# Substitutions in a nanobody directed at an HPr family phosphocarrier protein

The nanobody covered a largely helical surface of an HPr family phosphocarrier protein from an Oscillospiraceae bacterium. This patch was mostly nonpolar, with a serine and an arginine among its few polar side chains.

Target sequence: MICNNKYLYKIELVTAADVLEFVRIATKCGYPVTLVNGNRRLNAKSILGVSMARAAWDEMYVETDFNCYFEFEKFIR

Starting nanobody (VHH) sequence: QVQLVETGGGSVQAGDSLTLSCAASERISNDYLIGWYRQVPGKEREPVAALLLEIDFPNYADSVEGRFTISRDNAKNTMYLRMSSLKPEDTAVYYCAAYLQSRRGRKKQYWGQGTQVTVSS

Predicted starting complex, target first:
Amino acid sequence: MICNNKYLYKIELVTAADVLEFVRIATKCGYPVTLVNGNRRLNAKSILGVSMARAAWDEMYVETDFNCYFEFEKFIR
Amino acid sequence: QVQLVETGGGSVQAGDSLTLSCAASERISNDYLIGWYRQVPGKEREPVAALLLEIDFPNYADSVEGRFTISRDNAKNTMYLRMSSLKPEDTAVYYCAAYLQSRRGRKKQYWGQGTQVTVSS
Repeated sequence: MICNNKYLYKIELVTAADVLEFVRIATKCGYPVTLVNGNRRLNAKSILGVSMARAAWDEMYVETDFNCYFEFEKFIR
Repeated sequence: QVQLVETGGGSVQAGDSLTLSCAASERISNDYLIGWYRQVPGKEREPVAALLLEIDFPNYADSVEGRFTISRDNAKNTMYLRMSSLKPEDTAVYYCAAYLQSRRGRKKQYWGQGTQVTVSS
């Protein structure tokens, strides 16, 4: 669902290796990639941020200005 | 319930080194993420360093990378944060945290009481 010209997909990072792969994919994007949970937001290109979100957040969404479904498909619920 | 106790804080001069310790009351398994946060009064806690125990992978905030090192000693149930080349902006209360990664259901997180680090110019 597009809201405010943003794409939003629910993701799950099951393992620590998933964190590294997710950040690797996000880092290759030429646009901002944000990890969100309600009012919490962090840079999805940050290994530290994504590590802590995986540990602390009940659910996570990836938010972008461009449709990123293919890039993150393996993590989309 | 895991209890975490931080030690090693204190007052130092810019350029000095300091090592923080975080002792856990029980064994920390590879199911945990462990890390250090810091908080300046009036601001939210910010992450400083984390260790993904599952793959033994340390990672750091940009502001401390190259200066701080997170590590653990499983025999002592203790995590460490070695801080070098300290700057006045590193002044904060430092907290260690342990997160039990999900086994389907509620995630649990544990925090220490914090230890003050003060860096004078």

Residues are numbered sequentially along each chain, not by an antibody scheme, and substitutions always refer to the binder. Nothing was measured: all structures were predicted, and each reported effect rests on a model's score for the interface.

## 1. E54N and K107L

In CDR2, binder E54 lay against target A16, hydrogen-bonded to its backbone and formed a salt bridge with target R54. In CDR3, binder K107 hydrogen-bonded to the backbone of target R54 and W57. The variant ranked far worse than the starting design and had no reliable binding pose. Removing both charges probably cost polar anchors, although the two effects could not be separated.

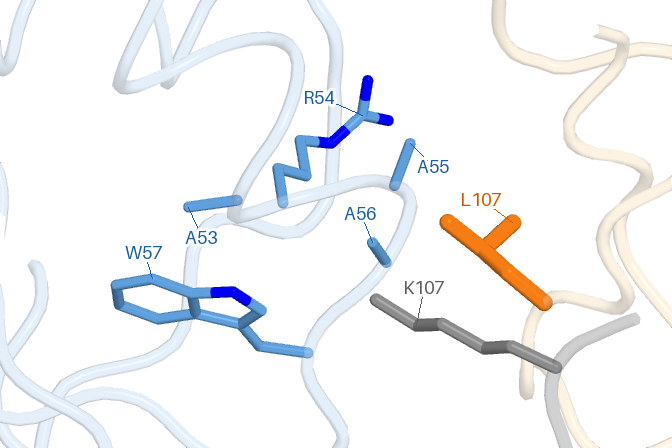
K107L is overlaid on the earlier design's pose near target R54, A55 and W57, with the old side chain gray, the new one orange and target residues blue. Each close-up shows one of several predicted models, with close polar atoms joined by dashes; the description keeps to bonds found in a majority of the models.

## 2. Y99R

Binder Y99, in CDR3, rested on target M52, A55 and A56. Arginine here was predicted to be strongly deleterious, and the model could not place the binder with confidence. A large charged group may have been a poor replacement for the ring on this nonpolar patch.

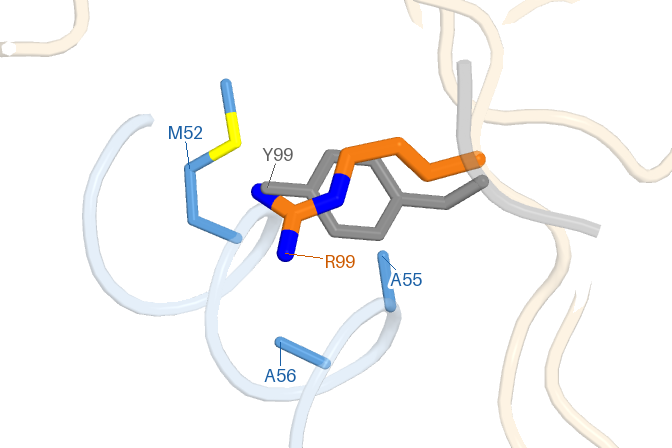
Y99R is shown with target M52, A55 and A56.

## 3. L52E and G105R

Binder L52, in CDR2, touched target A16, whereas G105, in CDR3, had no consistent contact. The variant ranked better and became the best design so far. Binder E52 kept the contact with target A16 and added a hydrogen bond to S51 and a salt bridge with R54. Binder R105 made no lasting contact, and K107 lost its bond to target W57. A carboxylate suited to the neighboring hydroxyl and positive charge offered a plausible explanation, but neither substitution was tested alone.

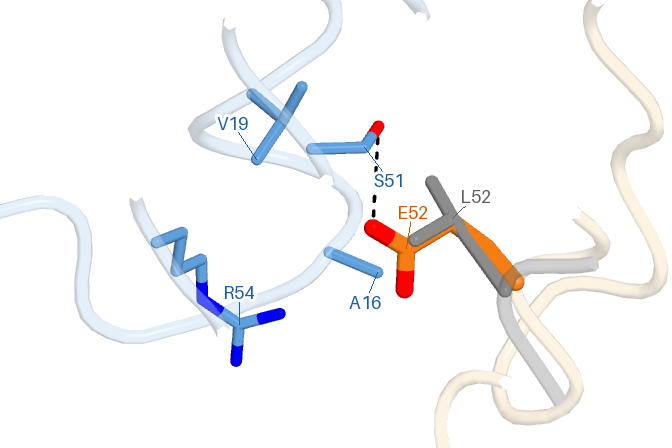
L52E is shown with target A16, V19, S51 and R54.

## 4. E52F and R105G

This variant placed phenylalanine where binder E52 had engaged target A16, S51 and R54, and returned the noncontacting R105 to glycine. It was computed to be highly unfavorable, with no dependable pose. A phenyl ring can supply neither of the glutamate's polar interactions, which may account for the decline, though position 105 could also have contributed.

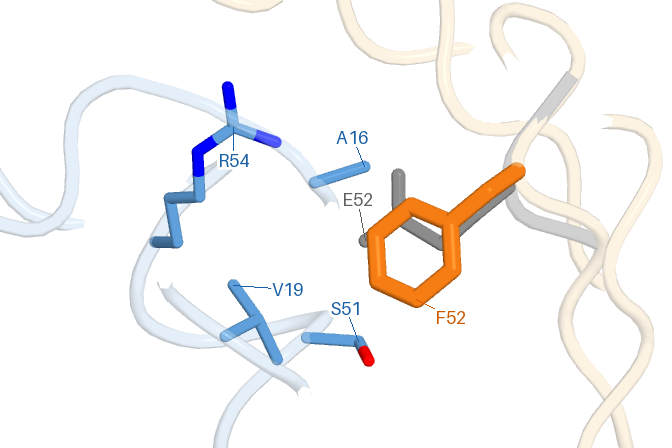
E52F is shown beside target A16, V19, S51 and R54.

## 5. L33P

Binder L33, in CDR1, lay against target S51, M52 and A55. With proline, the nanobody was expected to be a stronger binder, and the substitution was carried forward alongside E52 and R105.

P33 itself touched only target A55, but the surrounding contacts shifted. The backbone of binder D31 bonded to target R54, binder Y32 met target A55, and binder A50 met target M52. Binder Y99 left target M52, and binder Q101 lost contacts with target R54 and A55. The compact, rigid proline may have shaped CDR1 so that more of the loop reached the helix.

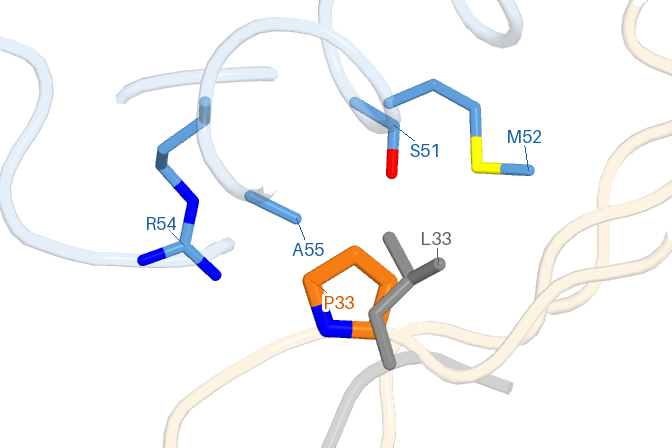
L33P is shown with target S51, M52, R54 and A55.

## 6. E54Y

At this stage, binder E54 touched target A16 and hydrogen-bonded to its backbone. The tyrosine variant was inferior by the score. Y54 made no persistent contact with the target, suggesting that the bulky ring could not reproduce the carboxylate's fit to the backbone.

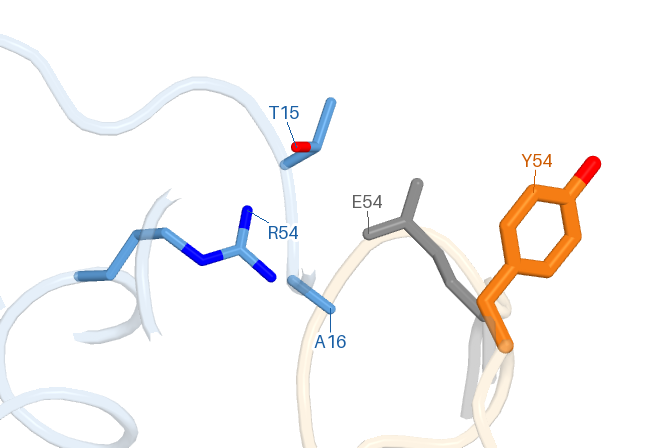
E54Y is shown near target T15, A16 and R54.

## 7. I34V and E52F

Binder I34, in CDR1, had no stable target contact, while E52 still engaged target A16, S51 and R54. The pair ranked far worse, and no convincing pose emerged. Loss of the glutamate's polar bonds was again a likely cause, although an effect of valine on the nanobody's own packing could not be excluded.

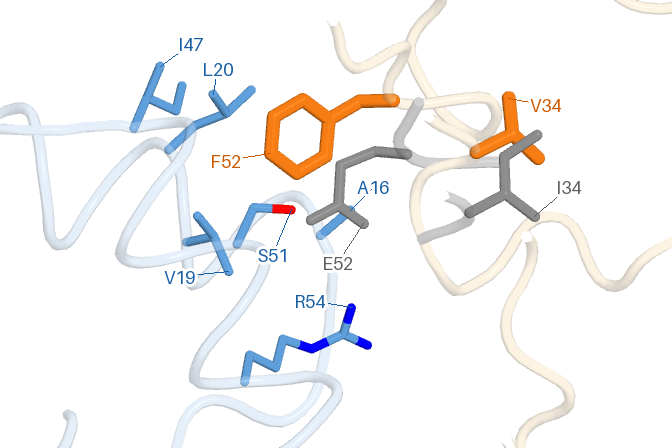
E52F and I34V are shown with target residues including A16, S51 and R54.

## 8. E52K and N59V

This variant reversed the charge of binder E52, the partner of target S51 and R54. It also replaced N59, in CDR2, which contacted target I47 and L48 and hydrogen-bonded to the L48 backbone. The result was expected to be a much weaker binder, and its placement was uncertain. Lysine could have been repelled by target R54, but the valine's share of the effect was unresolved.

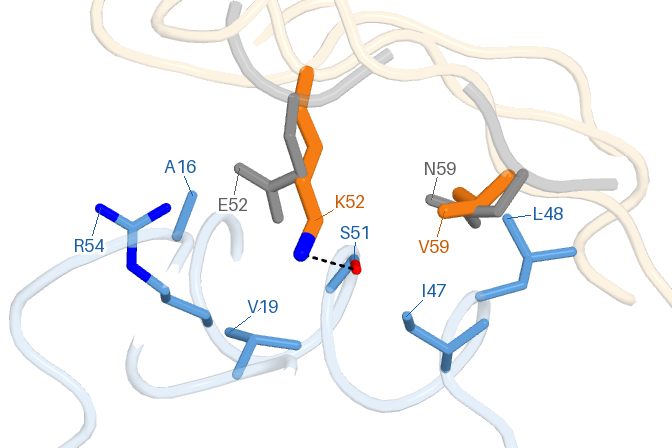
E52K and N59V are shown with target residues including I47, L48, S51 and R54.

## 9. P33E

Binder P33 sat against target A55. Glutamate in its place was computed to be very unfavorable and yielded no trustworthy pose. The substitution probably relaxed the loop while pressing a charge against a nonpolar part of the helix.

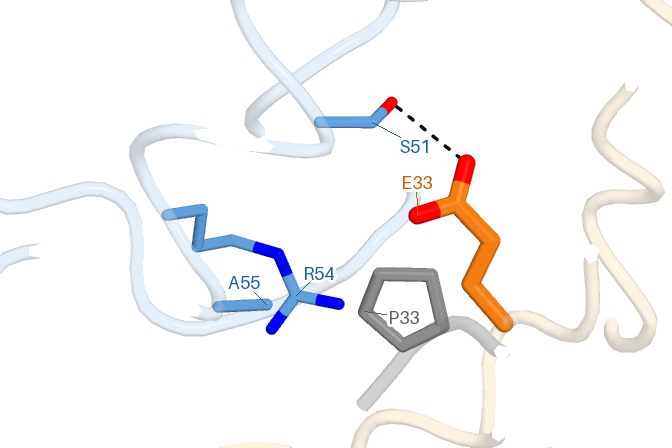
P33E is shown with target S51, R54 and A55.

## 10. N59K

Here the only residue replaced was binder N59, with its contacts to target I47 and L48 and its bond to the L48 backbone. The variant was far inferior by the score. K59 still touched both target residues but lacked the hydrogen bond. Placing an unpaired charge beside two hydrophobic side chains may have been costly.

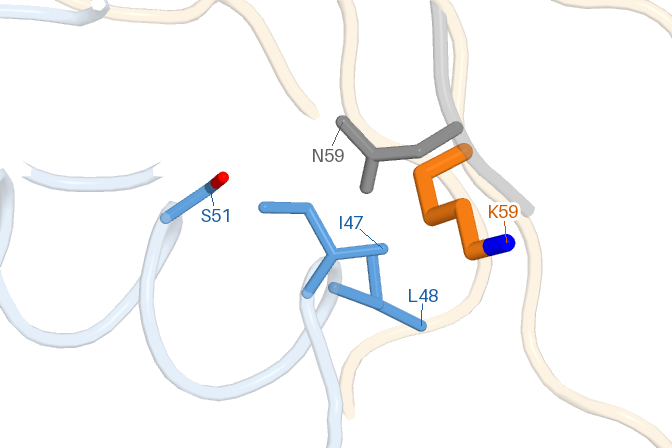
N59K is shown with target I47, L48 and S51.

## 11. N59F

The same asparagine, adjoining target I47 and L48, was next replaced by phenylalanine. This was predicted to be neutral, and N59 was retained. F59 contacted both residues without the hydrogen bond, while binder E52 gained packing against target S51 and binder F57 lost target L20. The bond therefore appeared dispensable, at least given a nonpolar replacement, which pointed to charge as the lysine's likelier problem.

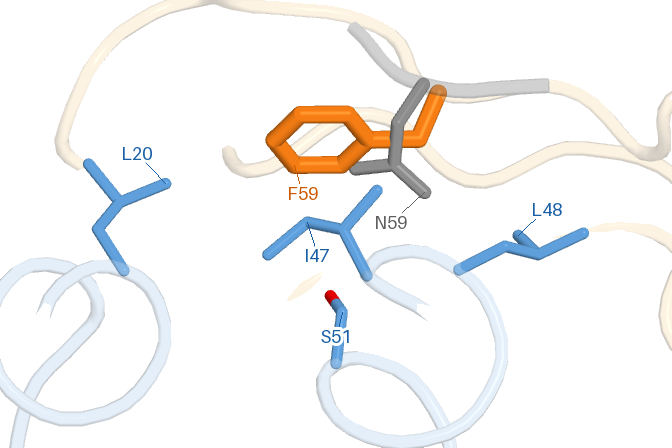
N59F is shown with target L20, I47, L48 and S51.

## 12. P33L and E52F

Binder P33, which touched target A55, reverted to leucine, and E52, which engaged target A16, S51 and R54, became phenylalanine. The combination was predicted to be strongly deleterious.

F52 lay against target A16, V19 and S51, and L33 against target S51 and M52. Binder Y99 gained contact with target A56, and binder Q101 with target R54. However, the contacts that binder D31, Y32 and A50 had acquired with the proline disappeared. The new packing apparently did not compensate for losing both the CDR1 arrangement and the glutamate's polar bonds.

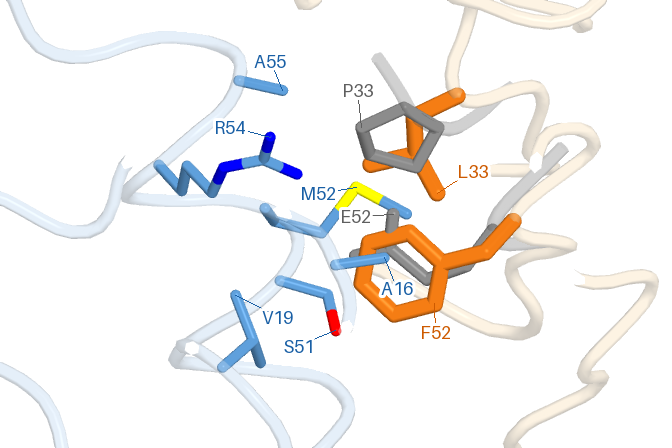
E52F and P33L are shown with target A16, V19, S51, M52, R54 and A55.

## 13. N30D and Y99K

Binder N30, in CDR1, had no regular target contact, and Y99 now rested on target A55 and hydrogen-bonded to its backbone. The variant was superior by the score, so both substitutions entered the best design so far.

D30 made no consistent contact, whereas K99 bonded to the backbone of target R54 and W57, as binder K107 had originally. Exposed carbonyls near the end of a helix are natural partners for an ammonium group. Charge alone was an unlikely explanation, since arginine had fared poorly here in the starting design. Side-chain shape or the intervening substitutions may have made the difference.

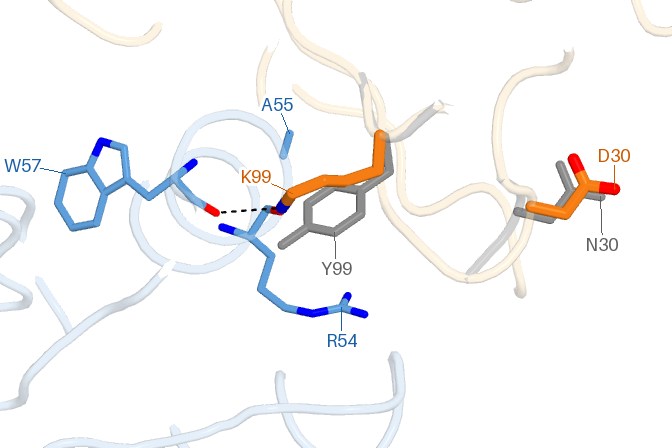
Y99K and N30D are shown near target R54, A55 and W57, with the earlier binder overlaid on the variant's pose.

## 14. K99Y

Binder K99, bonded to the backbone of target R54 and W57, was returned to tyrosine while D30 was kept. This variant ranked worse. Y99 resumed its packing and backbone bond at target A55 but did not replace the lysine's bonds. The comparison isolated a predicted benefit of K99, without establishing one for D30.

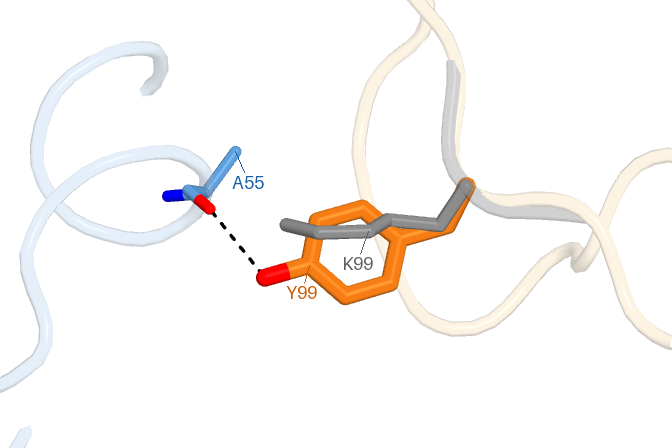
K99Y is shown beside target A55, with the earlier binder overlaid on the variant's pose.

## 15. P33E and G35D

In the best design so far, binder P33 contacted target S51, R54 and A55, and nearby G35 only grazed target M52 and A55. Making both acidic was expected to give a far weaker binder, and the model settled on no clear pose. P33E alone had already been highly unfavorable in an earlier design. Aspartate may have added crowding and a buried charge, but its effect was not isolated.

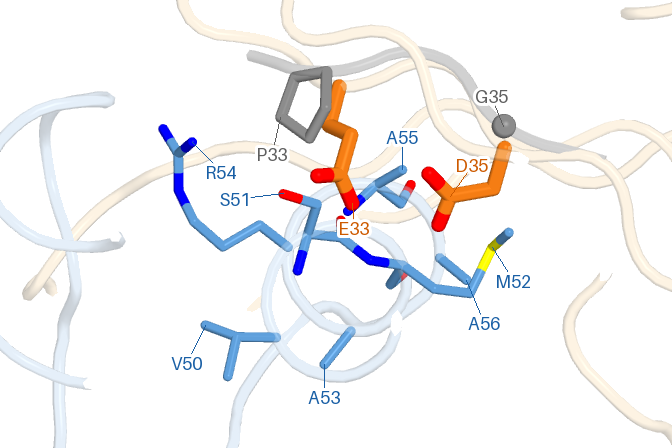
P33E and G35D are overlaid on the earlier design's pose along target residues V50 to A56.

## 16. F57I

Binder F57, in CDR2, lay against target L20 and I47. Isoleucine left the ranking about the same and was not adopted. I57 had no sustained target contact, so the ring's packing appeared to contribute little to the predicted interaction.

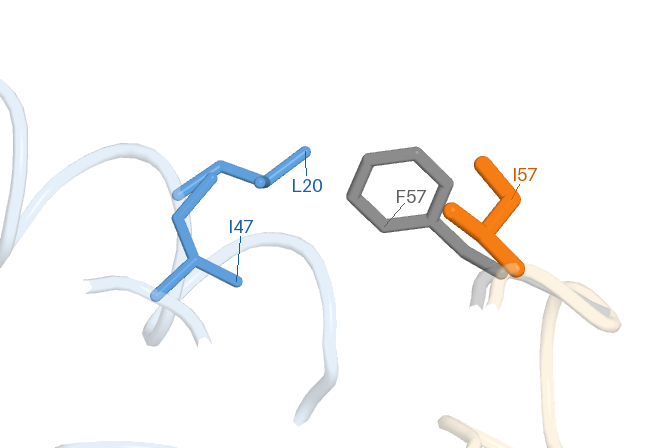
F57I is shown with target L20 and I47.

## 17. D31L and P33T

Binder D31 hydrogen-bonded through its backbone to target R54, and P33 contacted target S51, R54 and A55. The double substitution ranked far worse and left the pose undetermined. Leucine retains the backbone groups needed for that bond, so a change in loop shape or the loss of a negative charge near target R54 may have been responsible. Neither substitution could be singled out.

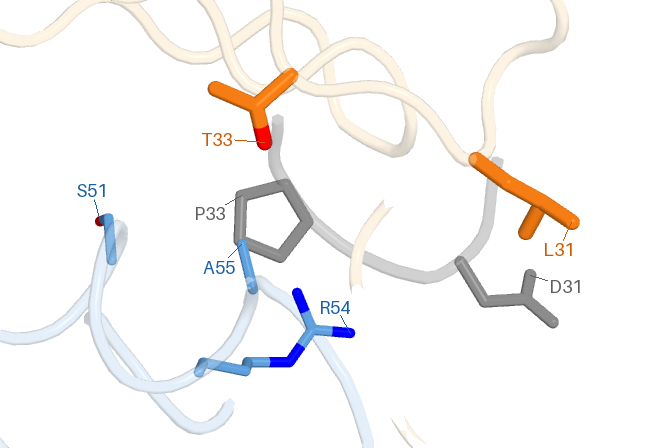
P33T and D31L are shown with target S51, R54 and A55.

## Final design and preferences of the target

The best design overall was variant 13, carrying N30D, L33P, L52E, Y99K and G105R. It ranked far better than the starting nanobody, and its interface was predicted with moderate confidence.

Final sequence: QVQLVETGGGSVQAGDSLTLSCAASERISDDYPIGWYRQVPGKEREPVAALELEIDFPNYADSVEGRFTISRDNAKNTMYLRMSSLKPEDTAVYYCAAKLQSRRRRKKQYWGQGTQVTVSS

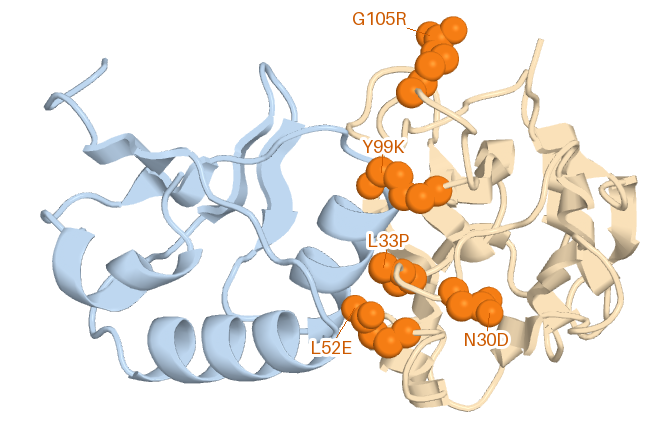
The final complex is shown with the target pale blue, the binder pale orange and side chains that differ from the start as orange spheres.

The predictions favored a few well-placed polar groups around a nonpolar center. In CDR2, they preferred glutamate at binder position 52, facing target S51 and R54, and glutamate at position 54, meeting the backbone of target A16. In CDR1, they favored a compact proline at position 33 against target S51, R54 and A55. With that proline and E52 present, lysine at binder position 99 was preferred for reaching the backbone of target R54 and W57.

Nonpolar packing came from framework Y37 and P47 around target L42, L48 and M52, and from binder A97 against target A55 and A56, but these positions were not varied. Binder position 57 tolerated phenylalanine or isoleucine, and position 59 accepted asparagine or phenylalanine against target I47 and L48. D30 and R105 had no demonstrated role of their own.

The predictions argued against glutamate at binder position 33, tyrosine at 54, lysine at 59 and, in the starting design, arginine at 99. They also disfavored every variant with phenylalanine or lysine at binder position 52, although each of these included a second substitution.